# Fitting an antibody to a mixed surface on a ferredoxin domain

This site posed two chemical problems at once. Its helices presented nonpolar side chains that a binder could shield from water, while close by lay asparagines and charges of both signs, which are costly to bury without a partner. The target was a 4Fe-4S ferredoxin-type domain-containing protein from a Deltaproteobacteria bacterium, and the binder was an antibody Fv.

Target sequence: MLRKEILIFSERCCGCLLCELICSATNRNAFSPEEAFISVRPDPRGAYFTVQRKEGCKGCGRCVEACPTGALVFEEAA

Starting design: VH: EVQLVQSGAEVKKPGSSVKVSCKASGYTFSYHLIHWVRQAPGQSLEWIGYIFPLIGFTDYNQKFKNRATLTVDNPTNTAYMELSSLRSEDTAFYYCVNFYGSRDYWGQGTLVTVSS VL: DIQLTQSPSTLSASVGDRVTITCRASESITYNGENYLTWFQQKPGKAPKLLMYAGSKLASGVPSRFSGSGSGTEFTLTISSLQPDDFATYYCQQDDDGRFSFGQGTKVEVK

Predicted starting complex, target first:
């Protein structure tokens, strides 16, 4: 569980920020999206959001579980 | 001052459900996880799950996933734990817990007794 | 799921004794140099109380006779000189990004 790879498909992101909120709540002990190990930013050149994992992310997958659009998914075997 | 105050003891029959409440004060309720933990008399602690009140996200111990339901009522700063299909093995003290900084805040515990 | 096993399950001791309790995890709970292990103290009829976090850091108000050490899969709690207030049950707990599990407990009782 701790080592599953998380795949990012930023083009699927709706900008809801649920991933940042749950990540900070479980890993930073605070409601603070800037301190989450995942970030969502508007892409100024497209109709997309940019989703990135930050240094320190343990790959716990709470963000995948919270994501409503499939912008964050676990890597499947084969 | 952070406080978690739980509802009173309950006596239930097998097959029924119980809903334990936990009213929080002294902090911003929606910003912090509420964990639920139980302890059968004379036994170890057992994690049930947590809820993040701000977004309603829940996570459960797989043992309880089919029977436990965690909810909140943000306007009243109250968390709820419901456990269905009760068995005698569910007789335990049930606690709500907030881990805030380097401190823990526990409710006083709610004894749920399941007997025929 | 990460399983925690404590030893011993019960320990008889006298005031002034040095007491050591071990907690073993089924897999490493050290990540990026941080230990995700917590110790609780519980007395009969009361909720558990946080004793130590991050494997070795004392919680607020906990006396310095308590100390913790270890990393990876093996952790210890030590009481350097047991006091009457220390007869209690001790639990280790791991935190896997909000998903907890607990050791079975170690009861420290009067000899």
């Amino acid at each position: 569980m701790l080592r599953k790879e998380i795949l990012i498909f930023s083009e699927r992101c709706c900008g809801c920020l649920l991933c940042e909120l749950i990540c900070s709540a479980t890993n930073r002990n605070a409601f603070s999206p800037e301190e989450a190990f995942i970030s969502v930013r508007p892409d100024p050149r497209g109709a997309y959001f940019t989703v990135q994992r930050k240094e320190g992310c343990k790959g716990c997958g709470r963000c995948v579980e919270a994501c409503p659009t499939g912008a964050l998914v676990f890597e499947e075997a084969a | 001052e952070v406080q978690l105050v739980q509802s009173g003891a309950e006596v239930k029959k097998p097959g029924s459900s119980v809903k334990v409440s936990c009213k929080a004060s002294g902090y911003t309720f929606s910003y912090h996880l509420i964990h639920w933990v139980r302890q059968a008399p004379g036994q170890s602690l057992e994690w049930i799950g947590y809820i993040f009140p701000l977004i309603g996200f829940t996570d459960y111990n797989q043992k309880f996933k089919n029977r436990a339901t965690l909810t909140v009522d943000n306007p009243t700063n109250t968390a709820y734990m419901e456990l269905s299909s009760l068995r005698s093995e569910d007789t335990a003290f049930y606690y709500c817990v907030n881990f805030y900084g380097s401190r823990d805040y526990w409710g006083q515990g709610t004894l749920v007794t399941v007997s025929s | 799921d990460i399983q925690l096993t404590q030893s011993p399950s019960t320990l008889s001791a006298s005031v002034g004794d040095r007491v050591t309790i071990t907690c073993r995890a089924s897999e490493s709970i050290t990540y990026n140099g941080e230990n995700y292990l917590t110790w609780f103290q519980q007395k009969p009829g009361k909720a558990p109380k946080l004793l130590m976090y991050a494997g070795s850091k004392l919680a607020s108000g906990v006396p310095s006779r308590f100390s913790g050490s270890g990393s990876g899969t093996e952790f210890t709690l030590t009481i350097s000189s047991l006091q009457p207030d220390d007869f209690a049950t001790y639990y280790c707990q791991q935190d896997d990004d909000g998903r907890f599990s607990f050791g079975q407990g170690t009861k420290v009782e009067v000899k």

All structures and binding outcomes here were computed, and none was measured. H: and L: mark the antibody's heavy and light chains, each numbered sequentially, and unprefixed residues belong to the target. Each round was compared with the reference, the best design up to that point.

## Round 1: H:Phe57 and L:Asn32

The substitutions were H:phenylalanine 57 to leucine and L:asparagine 32 to aspartate. In CDR-H2, the phenylalanine lay against Ile22, Arg62, Glu65 and Ala66, while the CDR-L1 asparagine grazed Gly56. The pair was predicted to weaken binding. No reliable pose emerged, so the contacts offered no explanation.

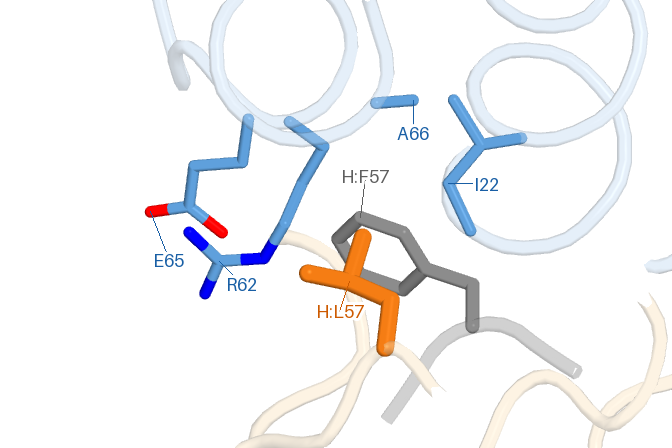
H:Phe57 to leucine beside Ile22, Arg62, Glu65 and Ala66, with the old side chain gray, the new one orange and target residues blue. Throughout, dashed lines are the polar contacts of just the one model drawn; the description keeps to bonds found in a majority of the models.

## Round 2: H:Ile55 and L:Tyr31

H:isoleucine 55 to phenylalanine came with L:tyrosine 31 to leucine. The CDR-H2 isoleucine touched Leu18; the CDR-L1 tyrosine rested on Cys57 and Lys58 and hydrogen-bonded to the Cys57 backbone. The complex was predicted to form far less readily. Its geometry was uncertain, though leucine could not have supplied that hydrogen bond.

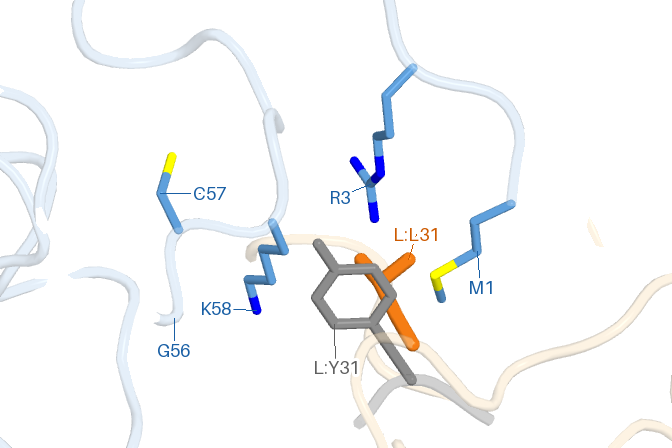
L:Tyr31 to leucine near Gly56, Cys57 and Lys58.

## Round 3: H:Phe52 and L:Arg99

This round combined H:phenylalanine 52 to leucine with L:arginine 99 to tyrosine. The CDR-H2 ring covered Leu21, Ile22 and Ala25, and the CDR-L3 arginine formed a salt bridge with Glu65 while lying against the like-charged Arg62. In the model, the pair seemed to hurt binding badly. No dependable pose was found; losing the ring, the charge or both may have been responsible.

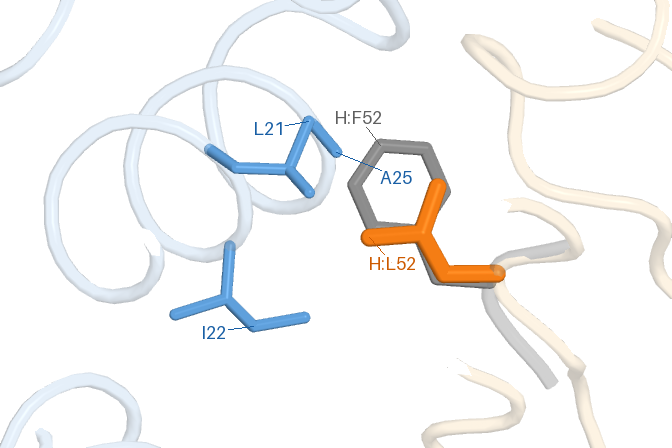
H:Phe52 to leucine beside Leu21, Ile22 and Ala25.

## Round 4: H:Tyr31 and H:Gly101

H:tyrosine 31 to aspartate accompanied H:glycine 101 to glutamine. The CDR-H1 tyrosine leaned on the target's Phe31, and the CDR-H3 glycine had no stable contact. The prediction suggested a more potent binder, which became the reference. Neither new residue held a steady contact, but L:Tyr53 now reached Phe31. The benefit may have been indirect and could not be assigned to either substitution.

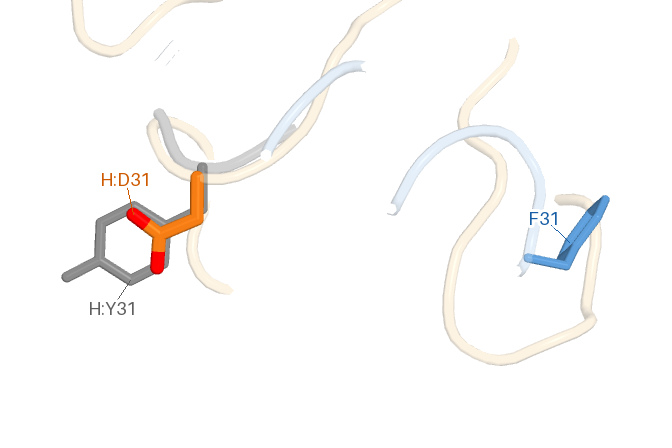
H:Tyr31 to aspartate near the target's Phe31.

## Round 5: H:Asp59 and L:Asp95

The substitutions were H:aspartate 59 to tyrosine and L:aspartate 95 to histidine. The first, in CDR-H2, paired with Arg62 despite the nearby Glu65; the second, in CDR-L3, brushed Asn29 and Ala30. Together they were predicted to be strongly detrimental. The variant could not be placed reliably, but removing Arg62's acidic partner was a plausible cause.

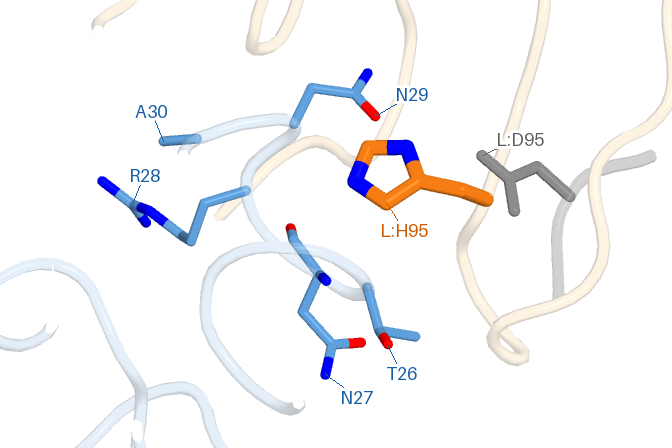
L:Asp95 to histidine near the stretch from Thr26 to Ala30.

## Round 6: H:His35 and L:Tyr36

H:histidine 35 to arginine came with L:tyrosine 36 to arginine. The CDR-H1 histidine had no lasting contact, and the CDR-L1 tyrosine lay against Lys58. The pair weakened predicted binding. H:Arg35 reached Asn29, but L:Arg36 put a positive charge beside Lys58, and L:Asp97 lost its salt bridge to Arg3 and backbone hydrogen bond to Arg62. Repulsion may have unsettled this basic patch.

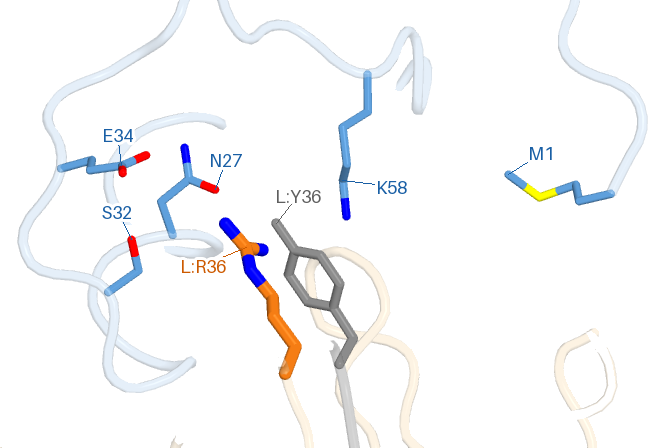
L:Tyr36 to arginine near Asn27, Glu34 and Lys58.

## Round 7: H:Phe52 and L:Phe100

H:phenylalanine 52 to methionine was paired with L:phenylalanine 100 to isoleucine. The former covered Leu21, Ile22 and Ala25, while the latter, in CDR-L3, only skimmed Asn29. The modelled complex formed much less readily, with no trustworthy pose. Flexible methionine may have been a poor replacement for a flat ring, although the light chain lost a ring too.

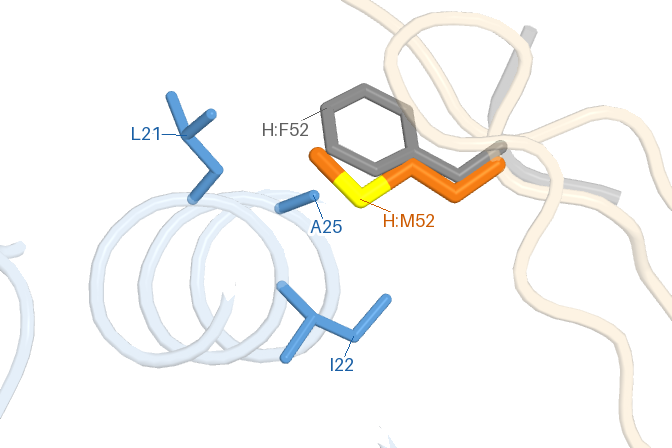
H:Phe52 to methionine, overlaid on the reference pose beside Leu21, Ile22 and Ala25.

## Round 8: H:Phe52 and L:Asp97

Here H:phenylalanine 52 to tyrosine joined L:aspartate 97 to serine. The ring sat on Leu21, Ile22 and Ala25. The CDR-L3 aspartate formed salt bridges with Arg3 and Lys58, touched Cys60 and hydrogen-bonded through its backbone to Arg62. The pair seemed to help predicted binding and was carried forward.

Tyrosine kept the ring's contacts. Serine hydrogen-bonded to Asn27 and Lys58, nestled against Cys60 and Arg62, and kept the backbone bond. L:Asp96 gained its own backbone bond to Arg62, while H:Phe57 left Arg62 and L:Tyr36 left Lys58. A small hydroxyl may have fitted better than a carboxylate, though the tyrosine could also have contributed.

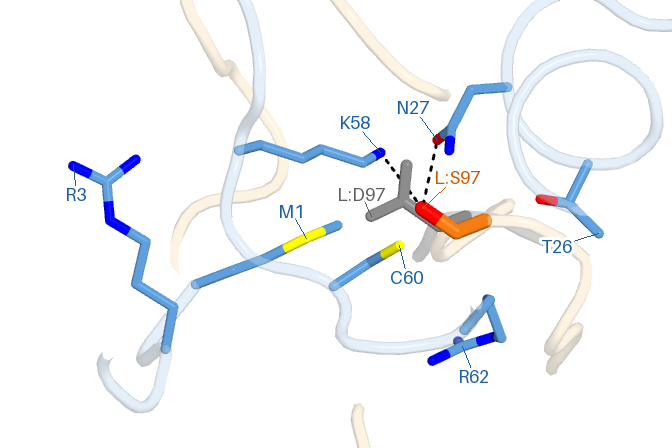
L:Asp97 to serine among Arg3, Asn27, Lys58, Cys60 and Arg62.

## Round 9: L:Ser28 and L:Ser97

L:serine 28 to glutamate came with L:serine 97 to aspartate. The first, in CDR-L1, had no steady contact; the second bonded to Asn27, Lys58 and Arg62. The computed result was a less potent binder. Aspartate recovered the Arg3 and Lys58 salt bridges but lost the hydrogen bonds to Asn27 and Arg62. Because the glutamate made no steady contact, this suggested, without proving, that serine suited the spot better.

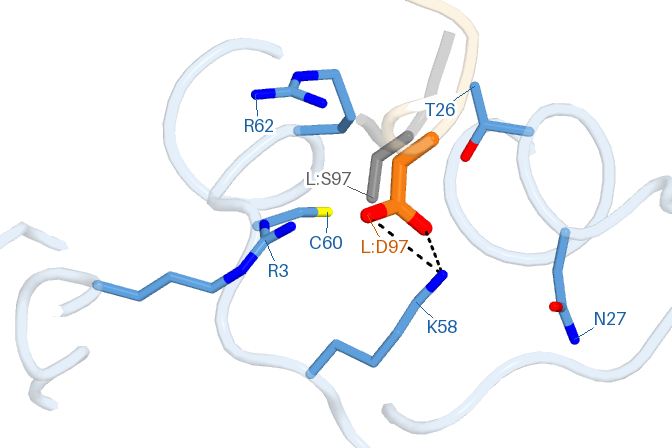
L:Ser97 to aspartate among Arg3, Asn27, Lys58, Cys60 and Arg62.

## Round 10: H:Ile55 and H:Phe99

The substitutions were H:isoleucine 55 to leucine and H:phenylalanine 99 to tyrosine. The isoleucine touched Leu18, and the CDR-H3 phenylalanine grazed Asn29. The pair was predicted to be detrimental. Leucine reached both Leu18 and Leu21, but H:Leu54 lost Leu21 and H:Phe57 lost Glu65; the tyrosine still only grazed Asn29. Different branching may have displaced neighbours in CDR-H2.

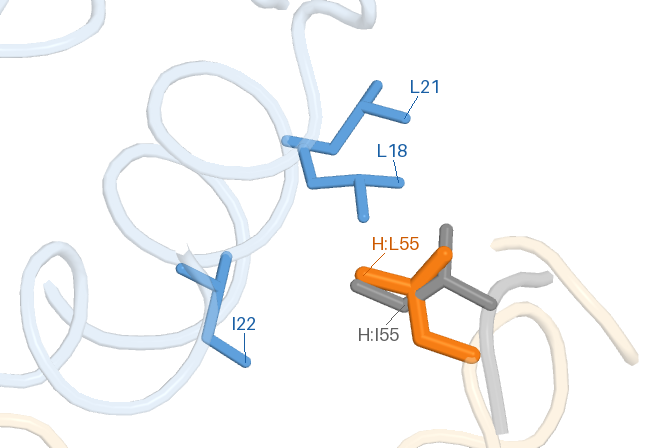
H:Ile55 to leucine beside Leu18, Leu21 and Ile22.

## Round 11: H:Tyr52 and H:Phe57

H:tyrosine 52 to isoleucine accompanied H:phenylalanine 57 to leucine. These rings covered Leu21, Ile22 and Ala25, and Ile22, Glu65 and Ala66, respectively. The pair sharply weakened predicted binding. Isoleucine traded Leu21 for Phe31, and leucine only brushed Ile22 and Ala66. H:His32 gained a hydrogen bond to the Asn29 backbone, but H:Leu54 left Leu21 and H:Asp59 lost its Arg62 salt bridge. The smaller side chains probably covered the helices too poorly.

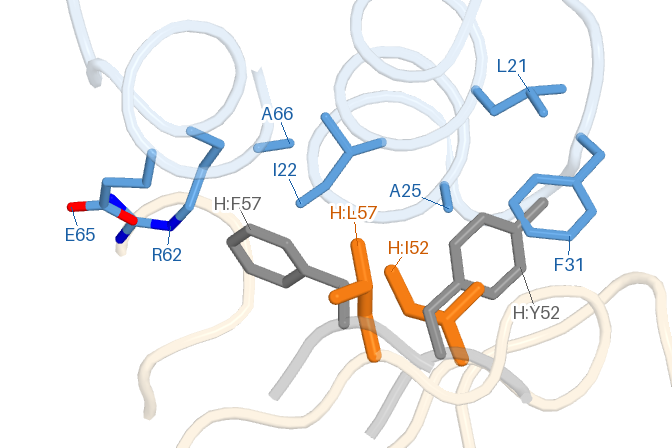
H:Tyr52 to isoleucine and H:Phe57 to leucine near Leu21, Ile22, Ala25, Glu65 and Ala66.

## Round 12: H:Ile55

The sole substitution was H:isoleucine 55 to threonine, at the contact with Leu18. The complex was predicted to form less readily. Threonine scarcely reached Leu18, and H:Phe57 took up that contact while losing Glu65. Although branched like isoleucine, threonine was probably too short and polar for this patch.

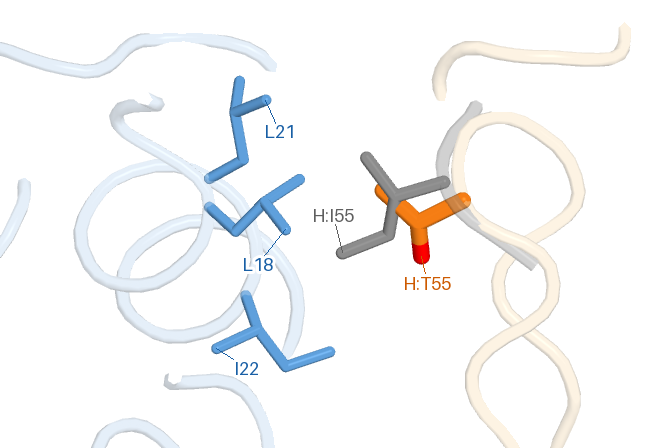
H:Ile55 to threonine beside Leu18, Leu21 and Ile22.

## Round 13: H:Tyr52 and L:Tyr31

H:tyrosine 52 to arginine came with L:tyrosine 31 to glutamine. The heavy-chain ring covered Leu21, Ile22 and Ala25; the light-chain one now hydrogen-bonded to Arg3 and rested on Lys58. The pair seemed to hurt modelled binding severely. No credible pose resulted, but a charge on that nonpolar patch would probably have been costly.

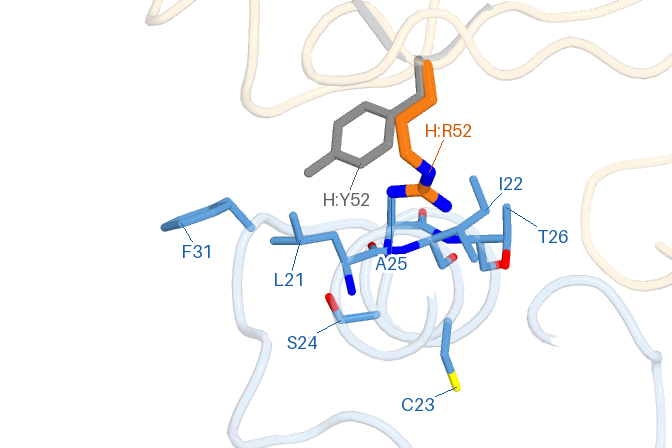
H:Tyr52 to arginine, overlaid on the reference pose near Leu21, Ile22 and Ala25.

## Round 14: H:Tyr50 and H:Phe57

This round combined H:tyrosine 50 to phenylalanine with H:phenylalanine 57 to methionine, both in CDR-H2. The former touched Thr26, and the latter Ile22, Glu65 and Ala66. The binder was predicted to be about equally potent, and the reference stayed.

The pose shifted: H:Phe50 met Arg62, and methionine kept the old ring's partners, perhaps through its length and flexibility. Gains such as H:Ile55 on Ala66 apparently offset losses such as L:Asp96's backbone bond to Arg62.

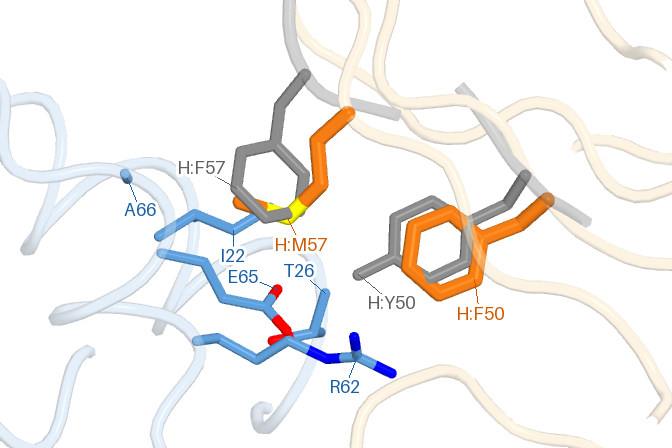
H:Phe57 to methionine and H:Tyr50 to phenylalanine near Ile22, Thr26, Arg62, Glu65 and Ala66.

## Round 15: H:Tyr52 and L:Asp96

H:tyrosine 52 to asparagine joined L:aspartate 96 to glycine. The tyrosine covered Leu21, Ile22 and Ala25, and the CDR-L3 aspartate's backbone bonded to Arg62. The pair was predicted to be highly detrimental, and the pose was unresolved. Asparagine offered little nonpolar surface, and glycine may have loosened its loop.

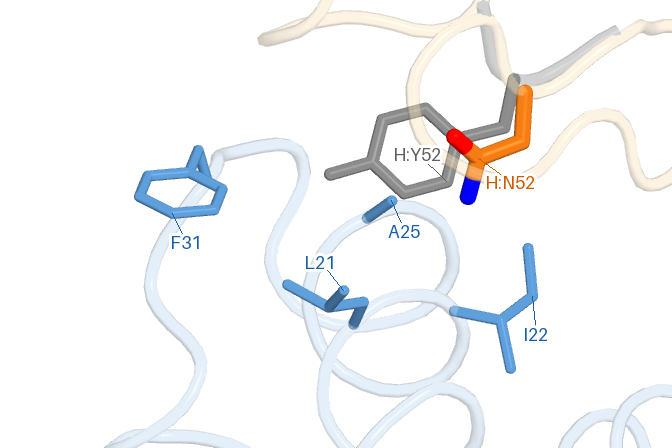
H:Tyr52 to asparagine, overlaid on the reference pose near Leu21, Ile22, Ala25 and Phe31.

## Round 16: H:Phe99

H:phenylalanine 99 to arginine altered a residue that only skimmed Asn29. It strengthened predicted binding and gave a new reference. Arginine settled against Asn29, H:Tyr100 met Ala30, H:Gln101 formed a backbone-to-backbone hydrogen bond with Asn29, and L:Asp96 gained a salt bridge with Lys58. The long, flexible, polar side chain probably let CDR-H3 sit closer to this loop.

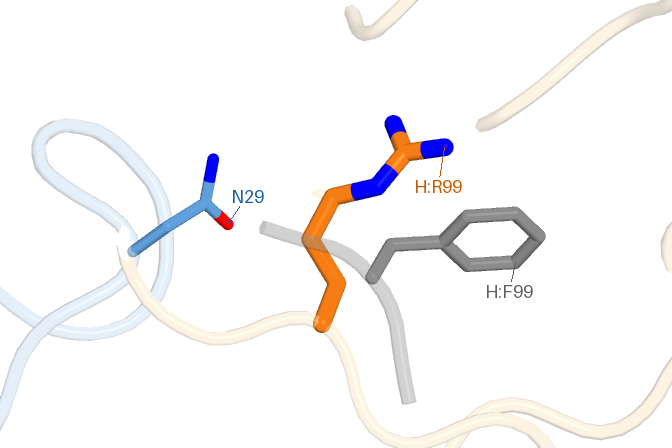
H:Phe99 to arginine beside Asn29.

## Round 17: H:Phe57 and L:Ser97

H:phenylalanine 57 to tryptophan came with L:serine 97 to tyrosine. The ring lay on Ile22, Glu65 and Ala66, and the serine bonded to Asn27, Lys58 and Arg62. The complex was predicted to form far less readily. Tryptophan kept the same partners, but tyrosine replaced the Asn27 and Lys58 hydrogen bonds with packing. The pose moved, bringing CDR-H3 onto Phe31 and pulling H:Tyr50 off Thr26 and H:Leu54 off Phe31. Added bulk at either position may have forced the shift.

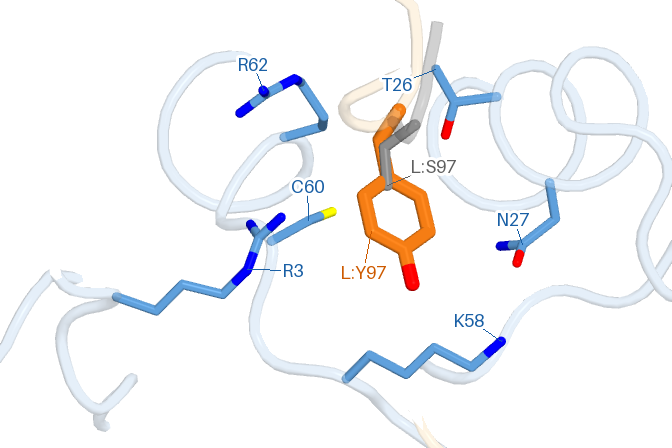
L:Ser97 to tyrosine among Thr26, Asn27, Lys58, Cys60 and Arg62.

## Round 18: H:Arg99 and H:Tyr100

The substitutions were H:arginine 99 to glutamine and H:tyrosine 100 to leucine. The arginine lay against Asn29; the tyrosine touched Ala30 and hydrogen-bonded to the Phe31 backbone. In the model, the pair seemed to hurt binding. Neither replacement held a steady contact, H:Asp31 and H:Leu54 lost Phe31, and H:Ile55 lost Ile22. Glutamine may have been too short, and leucine lacked a hydroxyl.

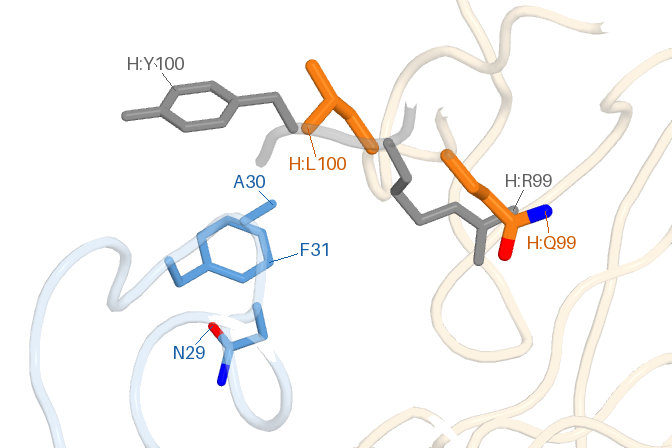
H:Tyr100 to leucine and H:Arg99 to glutamine near Asn29, Ala30 and Phe31.

## The resulting design

The best design came from round 16 and was predicted to bind far better than the start, with a confidently modelled interface. It carried H:Asp31, H:Tyr52, H:Arg99, H:Gln101 and L:Ser97.

Final design: VH: EVQLVQSGAEVKKPGSSVKVSCKASGYTFSDHLIHWVRQAPGQSLEWIGYIYPLIGFTDYNQKFKNRATLTVDNPTNTAYMELSSLRSEDTAFYYCVNRYQSRDYWGQGTLVTVSS VL: DIQLTQSPSTLSASVGDRVTITCRASESITYNGENYLTWFQQKPGKAPKLLMYAGSKLASGVPSRFSGSGSGTEFTLTISSLQPDDFATYYCQQDDSGRFSFGQGTKVEVK

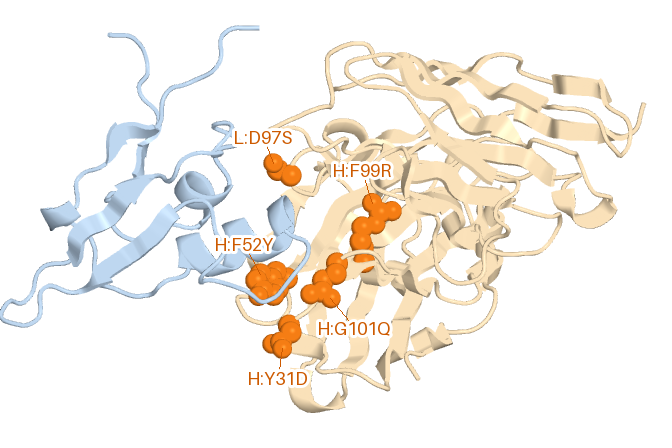
The whole final complex, with the target pale blue, the binder pale orange and side chains that differ from the start as orange spheres.

## What this target wanted

On the helices, the predictions favored nonpolar coverage: an aromatic ring at H:52 over Leu21, Ile22 and Ala25, isoleucine at H:55 against Leu18, and phenylalanine at H:57, where methionine was tolerated alongside H:Phe50. H:Leu33, H:Tyr50 and H:Leu54 completed this surface.

Around it, they favored polar partners with the proper reach. H:Arg99, H:Tyr100 and H:Gln101 followed the loop from Asn29 to Phe31, and a small hydroxyl at L:97 served Asn27 and Lys58. H:Asp59, L:Asp96 and L:Arg99 matched the charges of Arg62, Lys58 and Glu65, with L:Tyr31 also resting on Lys58.

They disfavored losing the H:52 ring, shortening H:55 to a polar residue, enlarging H:57 and L:97 together, removing the charged partners of Arg62 and Glu65, and placing positive charge beside Lys58. Only the preferences for H:Ile55 over threonine and H:Arg99 over phenylalanine came from single substitutions; the rest were inferred from pairs and modelled contacts.